# Shaping a minibinder against a bacterial DUF3368 protein

A methionine, the very first residue of the target chain, lies within the binding site, near a pair of neighbouring phenylalanines. The target is a bacterial DUF3368 domain-containing protein, and the binder is a 78-residue minibinder that meets it mainly with two helices. All the structures and binding effects here come from computation, and none has been measured.

Target sequence: MIIVCDSGPLIHLAQVNQFHLLKTFFSQLIIHQIVYEEVVSEGKNRAGEKELKEALDDGWIKIEKFLESSLLKATTKEGLSGKDSLVVALALEKKAGLFLSDDFKVRDVAANRRLSIIGTIGILTNAKLNGLIPNLKNLLDKLIEQGFHVDPQGVVYKDALKKVGEF

Starting binder: SEEEEEEEEKSAEKILQIILHVIKSDEEKERILEKFSKKELEFMLKALKEYLEKSPPKNREIIERMIKMIEEILEERK

Folding the sequences together gives this model.
Amino acid sequence: MIIVCDSGPLIHLAQVNQFHLLKTFFSQLIIHQIVYEEVVSEGKNRAGEKELKEALDDGWIKIEKFLESSLLKATTKEGLSGKDSLVVALALEKKAGLFLSDDFKVRDVAANRRLSIIGTIGILTNAKLNGLIPNLKNLLDKLIEQGFHVDPQGVVYKDALKKVGEF
Amino acid sequence: SEEEEEEEEKSAEKILQIILHVIKSDEEKERILEKFSKKELEFMLKALKEYLEKSPPKNREIIERMIKMIEEILEERK
Repeated sequence: MIIVCDSGPLIHLAQVNQFHLLKTFFSQLIIHQIVYEEVVSEGKNRAGEKELKEALDDGWIKIEKFLESSLLKATTKEGLSGKDSLVVALALEKKAGLFLSDDFKVRDVAANRRLSIIGTIGILTNAKLNGLIPNLKNLLDKLIEQGFHVDPQGVVYKDALKKVGEF
Repeated sequence: SEEEEEEEEKSAEKILQIILHVIKSDEEKERILEKFSKKELEFMLKALKEYLEKSPPKNREIIERMIKMIEEILEERK
């Protein structure tokens, strides 16, 4: 199974010291070169840079370049930015079984293209259910403090905590 | 190699946990499951049958539905 990862889960999992969960659950990930540039170049002295470089050196994350212009044109026409269009187009070209992304617009476009999507909340929820983290709420609240877009009074946050018995 | 097969089985089992607990719609579960090889699906089927025996009654229905999905995919590939 091919799994393509957007920048969001890389950055967000690193922010809560859980980047290793990506290897644990997915074994191998593919990222677009633009995702590497976003995490490494724009993430100078930020969460995710060191972890991503280590994953690339270890070989469990691989960089791919997207060359198919028709898929890129289609995703751009659906309102994605140039960077986001490249990542979704790569996932479509590779016929990815899972697409890892946190951005609402990116997820919406990918879902309309029948990609199966998992975000950082889903990954952390599964980690709690498997006993890999002691507390989901602490990590979600830490992400929110760092700018993660989820409403702590909304359905997504509450359902995740209810599922793991941390309500 | 044996190491690659073991890693694929461990990965398949971890993704199975995500499909079971995180993916909400049966349509999405089937779509993801269809992306696995026959060997991976057979491993998942074995794992799900073990989970079924250990699960409280409230969780058994979703596990049984997923067993049925995998069995149907495998039957269609014959």

Each trial makes one mutation in the reference, the best design so far, and is judged against it.

## Around the target's Met1 and Arg114

Q: Ile15, in the binder's first helix, rests against the target's Met1. What does isoleucine 15 to methionine do?

A: The modelled interaction gets much weaker, and the starting design remains the reference. No reliable bound arrangement emerges. A compact, branched side chain may brace this spot better than a flexible one.

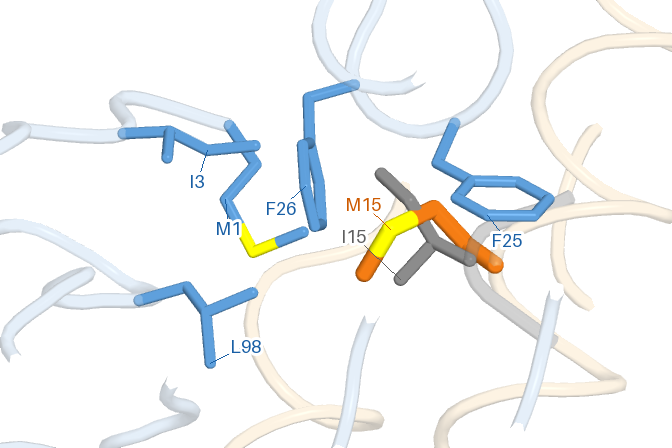
Isoleucine 15 to methionine beside the target's Met1, Ile3, Phe25, Phe26 and Leu98, with the old side chain gray, the new one orange and target residues blue. The close-ups each come from a single predicted structure, whose polar contacts are dashed; a bond that most other predictions lack is treated as absent in the text.

Q: The binder's Phe36, in a loop, also leans on the target's Met1. How does phenylalanine 36 to tryptophan fare?

A: It greatly weakens the modelled interaction and is dropped. The binder's placement becomes uncertain, perhaps because the larger double ring does not fit where the phenyl ring did.

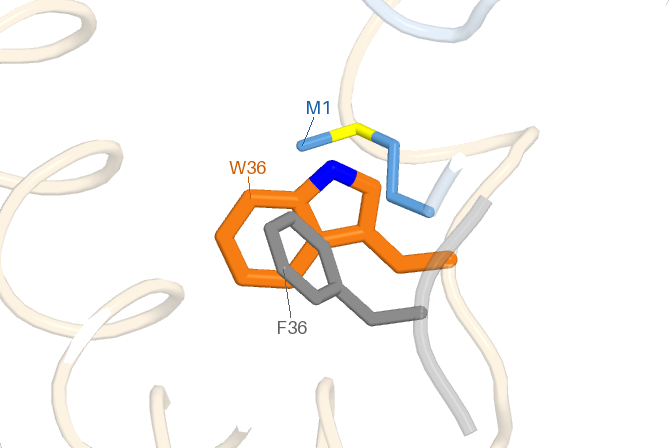
Phenylalanine 36 to tryptophan, with the target's Met1.

Q: Arg31, in the binder's second helix, lies against the target's Arg114 and hydrogen-bonds to its backbone, bringing like charges close. What follows from arginine 31 to glutamine?

A: The modelled interaction is far weaker, so arginine stays. The complex has no dependable structure. Glutamine removes the repulsion, but arginine's reach and hydrogen bonding probably outweigh that cost.

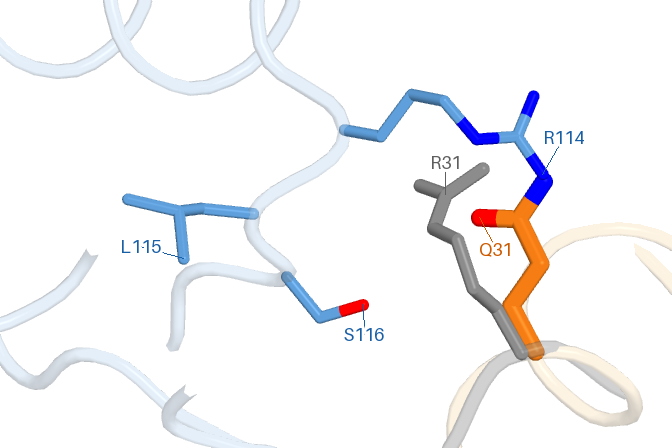
Arginine 31 to glutamine, near the target's Arg114, Leu115 and Ser116.

## The middle of the site and its flank

Q: Ile18, in the binder's first helix, touches the target's Phe25, Phe26, Ile118 and Asn126. What happens with isoleucine 18 to methionine?

A: The modelled interaction gets stronger, and this design becomes the reference. Met18 gives up the target's Phe25 but keeps the other partners, and its backbone now hydrogen-bonds to Asn126. The binder's Lys14 gains contact with the target's Thr24, Asn126 and Asn130, while contacts with Leu129 and Met1 are lost elsewhere. An unbranched side chain may let the helix settle more snugly.

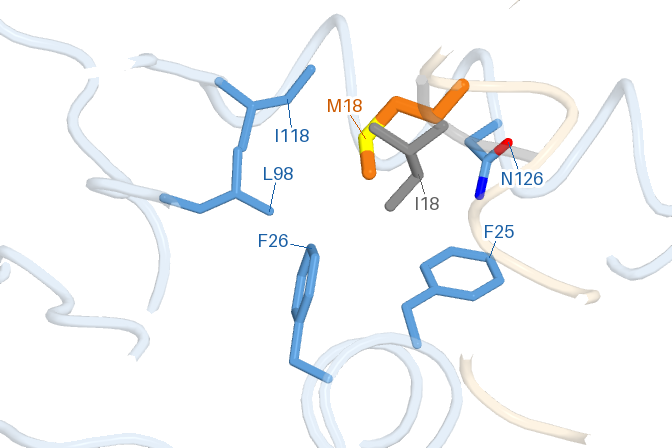
Isoleucine 18 to methionine among the target's Phe25, Phe26, Leu98, Ile118 and Asn126.

Q: The binder's Arg31 still lies along the target's Arg114 and bonds to its backbone. What about arginine 31 to tyrosine?

A: A much weaker modelled interaction results, and the reference stands. No convincing complex is predicted. An aromatic ring can stack on arginine, but it apparently cannot reproduce the original geometry here.

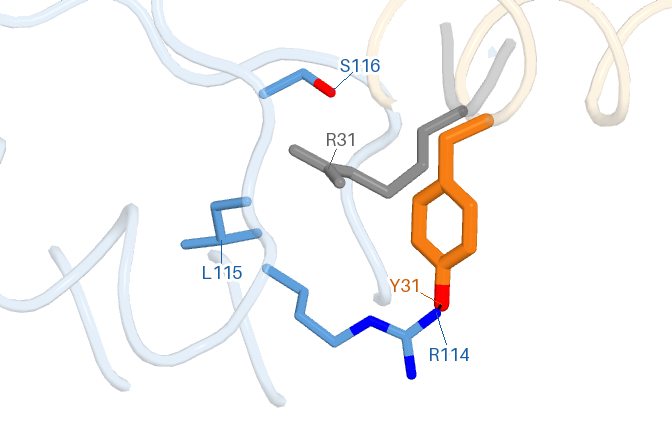
Arginine 31 to tyrosine, with the target's Arg114, Leu115 and Ser116.

Q: Val22, in the binder's first helix, sits against the target's Gly122 and Thr125. What is the effect of valine 22 to leucine?

A: The modelled interaction is about the same, and valine is retained. Leu22 keeps both partners and reaches the target's Lys163. The binder's Gln17 gains a hydrogen bond to the target's Asn130, but its Lys14 loses those to Asn126 and Asn130. Gains and losses seem to cancel.

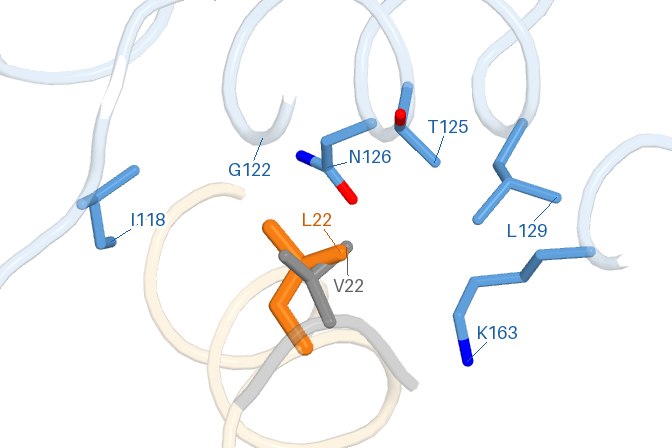
Valine 22 to leucine beside the target's Ile118, Gly122, Thr125, Asn126, Leu129 and Lys163.

## Along the binder's second helix

Q: The binder's Lys35 lies across the target's Met1 and Gly97. Where does lysine 35 to tyrosine lead?

A: To a weaker modelled interaction, so the mutation is left behind. Tyr35 keeps those contacts, adds the target's Ala96 and hydrogen-bonds to the backbone of its Lys95. Elsewhere, the binder's Ser11 loses its bond to the target's Ser27. The large ring may nudge the binder out of place, though the contacts alone do not explain the loss.

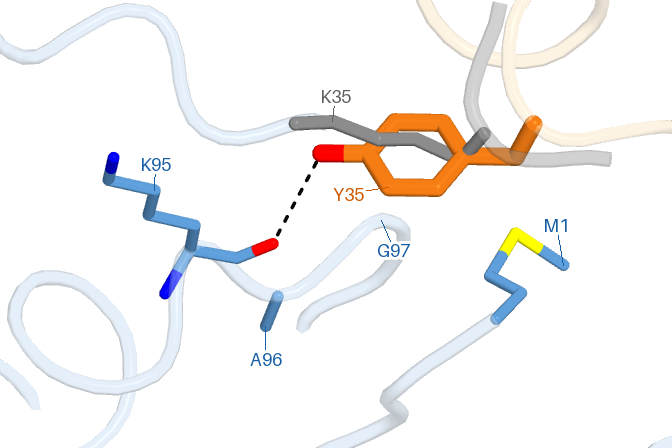
Lysine 35 to tyrosine, near the target's Met1, Lys95, Ala96 and Gly97.

Q: Consider again the binder's Arg31, bonded to the backbone of the target's Arg114. What does arginine 31 to asparagine bring?

A: The modelled interaction weakens sharply, and the reference is unchanged. As with glutamine and tyrosine, the binder finds no trustworthy position. All three lack arginine's long, flexible chain tipped with a guanidinium group, which may be what the backbone bond requires.

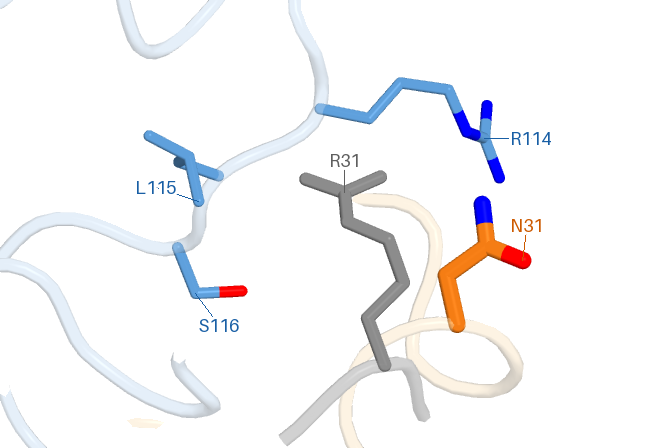
Arginine 31 to asparagine, with the variant laid onto the earlier design's pose beside the target's Arg114, Leu115 and Ser116.

## The edge near the target's Phe25

Q: Lys14, in the binder's first helix, touches the target's Thr24 and Phe25, and its backbone hydrogen-bonds to Asn126 and Asn130. What comes of lysine 14 to tyrosine?

A: The modelled interaction gets much stronger, giving a new reference that carries Tyr14 and Met18. The tyrosine keeps the target's Thr24 and Phe25 and the bond to Asn126, and now presses against Asn130 and Leu132. The binder's Met18 gains the target's Phe25, and its His21 regains Leu129. The broad ring probably covers this partly nonpolar patch better than a slender, charged lysine.

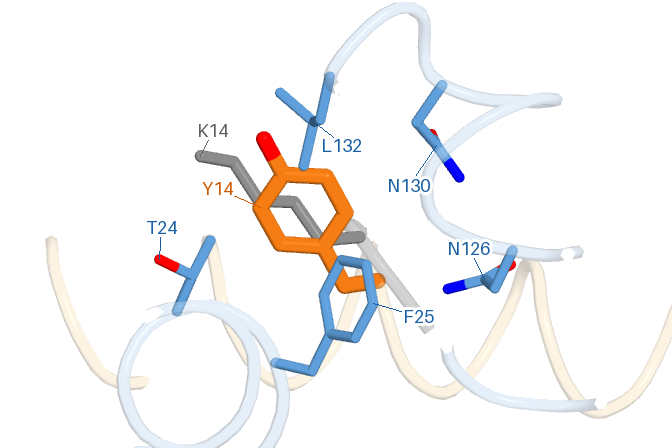
Lysine 14 to tyrosine among the target's Thr24, Phe25, Asn126, Asn130 and Leu132.

Q: One turn away, the binder's Ser11 now hydrogen-bonds to the backbone of the target's Phe25. How does serine 11 to lysine compare?

A: This weakens the modelled interaction, and serine is kept. Lys11 only brushes the target's Lys23, Thr24, Phe25 and Ser27, and the hydrogen bond is gone. A short hydroxyl side chain seems better suited to a backbone so close by.

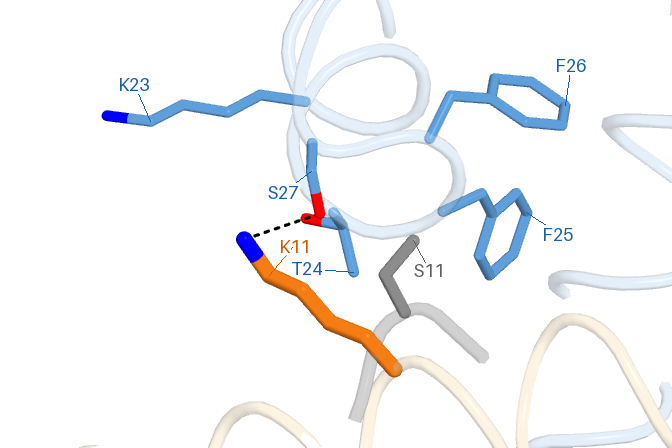
Serine 11 to lysine, with the target's Lys23, Thr24, Phe25, Phe26 and Ser27.

## The target's strand and the opposite edge

Q: Glu28, in the binder's second helix, just grazes the target's Ser116 and Ile117. What happens with glutamate 28 to arginine?

A: The modelled interaction falls away steeply, and the mutation is discarded. No reliable placement remains. Such light contacts hardly explain this, but the added positive charge may be unwelcome near the binder's Arg31 and the target's Arg114.

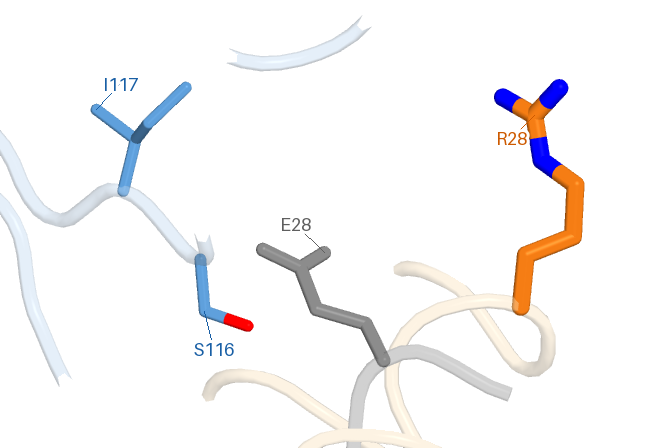
Glutamate 28 to arginine, with the variant laid onto the earlier design's pose near the target's Ser116 and Ile117.

Q: The binder's Tyr14 spans the target's Thr24, Phe25, Asn130 and Leu132, with a backbone bond to Asn126. What does tyrosine 14 to isoleucine do?

A: It makes the modelled interaction far weaker, so tyrosine stays. Ile14 keeps the target's Thr24, Phe25 and Asn126 but loses Asn130 and Leu132, and the binder's Met18 slips off the target's Phe25. Lysine also fell short of Leu132, suggesting that the ring's breadth matters more than hydrophobicity alone.

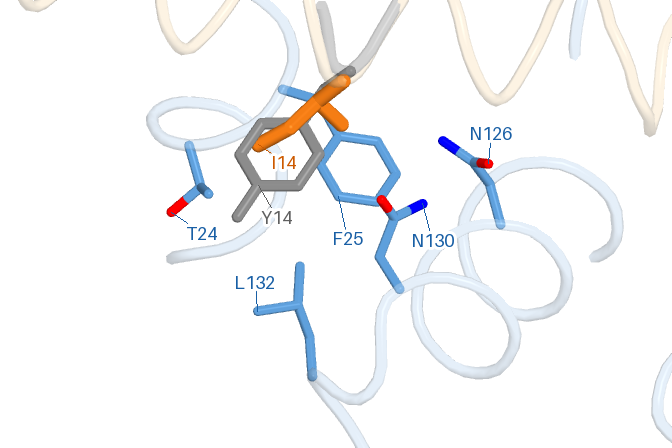
Tyrosine 14 to isoleucine beside the target's Thr24, Phe25, Asn126, Asn130 and Leu132.

## The rim and the binder's outer surface

Q: The binder's Lys35 still rests on the target's Met1 and Gly97. What is the result of lysine 35 to histidine?

A: A stronger modelled interaction, and His35 joins Tyr14 and Met18 in the reference. Its partners are the same, so the contacts do not explain the gain. A small, mostly neutral ring may suit this spot better than either charged lysine or bulky tyrosine.

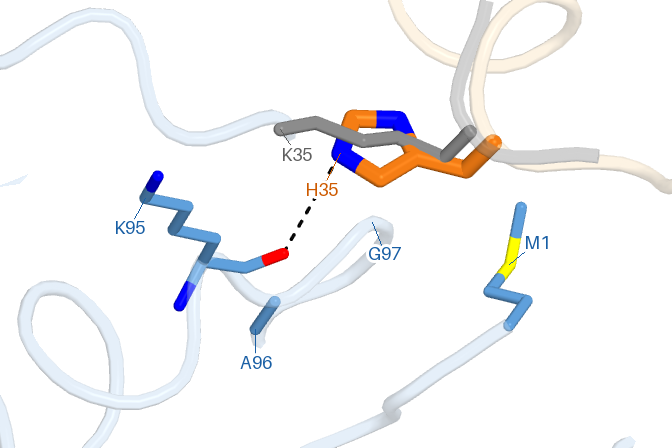
Lysine 35 to histidine, near the target's Met1, Lys95, Ala96 and Gly97.

Q: Glu30, in the binder's second helix, has no lasting contact with the target. What follows from glutamate 30 to arginine?

A: The modelled interaction barely changes, and the reference holds. Arg30 likewise stays clear of the target, with only small contact changes elsewhere. Its charge is probably too far from the interface to matter.

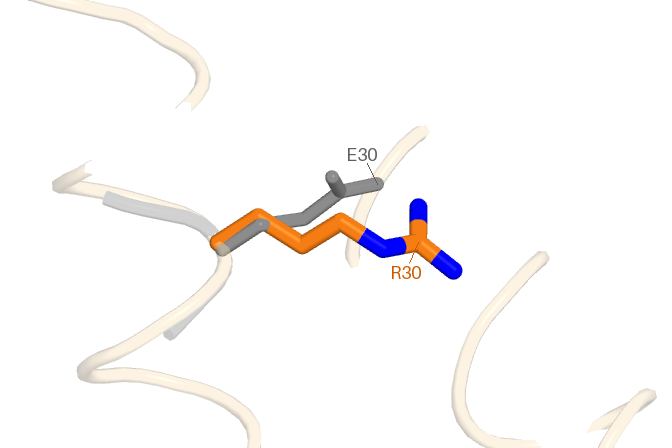
Glutamate 30 to arginine, with no target residue close enough to be drawn.

Q: Glu6, early in the binder's first helix, also has no regular partner on the target. What about glutamate 6 to arginine?

A: The modelled interaction stays roughly level, and the mutation is not adopted. Arg6 finds no partner either. The binder's Ile23 loses touch with the target's Ile118, apparently at little cost.

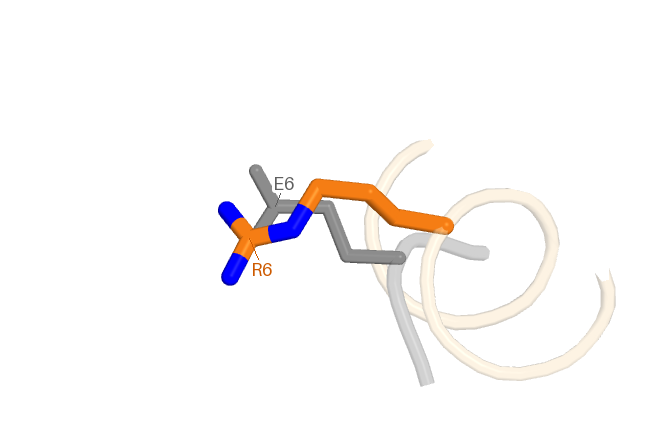
Glutamate 6 to arginine, with no target residue near enough to show.

Q: In the current reference, the binder's Glu28 rests on the target's Ser116 and hydrogen-bonds to the backbone of Ile117. How does glutamate 28 to lysine fare?

A: The modelled interaction becomes much weaker, and glutamate remains. Lys28 holds no steady contact, the binder shifts, and its Arg31 loses the bond to the target's Arg114. A carboxylate can accept a hydrogen bond from a backbone amide, which neither lysine nor arginine can. That difference, together with the reversed charge, plausibly explains both results at this position.

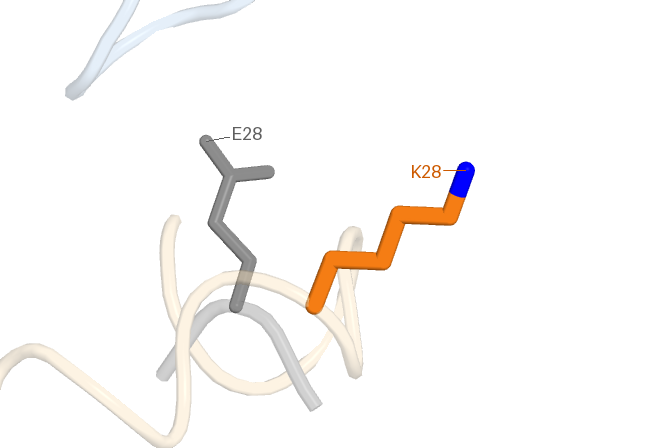
Glutamate 28 to lysine, with the old binder laid onto the new pose and no target residue close enough to be drawn.

## What the target asks of a binder

The best design combines isoleucine 18 to methionine, lysine 14 to tyrosine and lysine 35 to histidine. Its modelled interaction is far stronger than that of the starting design, and its interface is predicted with confidence.

Final binder: SEEEEEEEEKSAEYILQMILHVIKSDEEKERILEHFSKKELEFMLKALKEYLEKSPPKNREIIERMIKMIEEILEERK

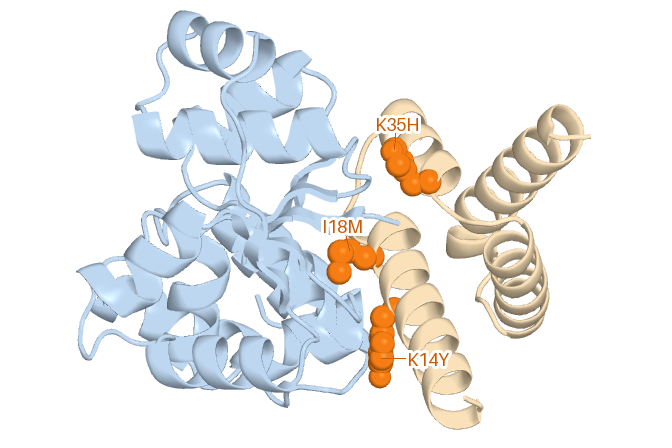
The whole final complex, with the target pale blue, the binder pale orange and the side chains that differ from the start as orange spheres.

On the binder's first helix, the predictions favor a broad aromatic ring at position 14, reaching from the target's Phe25 to Leu132, and a flexible methionine at 18, against its Phe25, Phe26 and Asn126. They prefer serine to lysine at 11 and isoleucine to methionine at 15, while 22 accepts valine or leucine.

On the second helix, they favor Glu28 and Arg31, which bond to the target's backbone at Ile117 and Arg114. Beside the target's Met1, they favor moderately sized rings, the binder's His35 and Phe36. Reversing the charge at binder position 6 or 30 makes little predicted difference. The changes to avoid, by these predictions, are a positive charge at 28, replacing Arg31, losing the ring at 14, and bulkier rings at 35 or 36.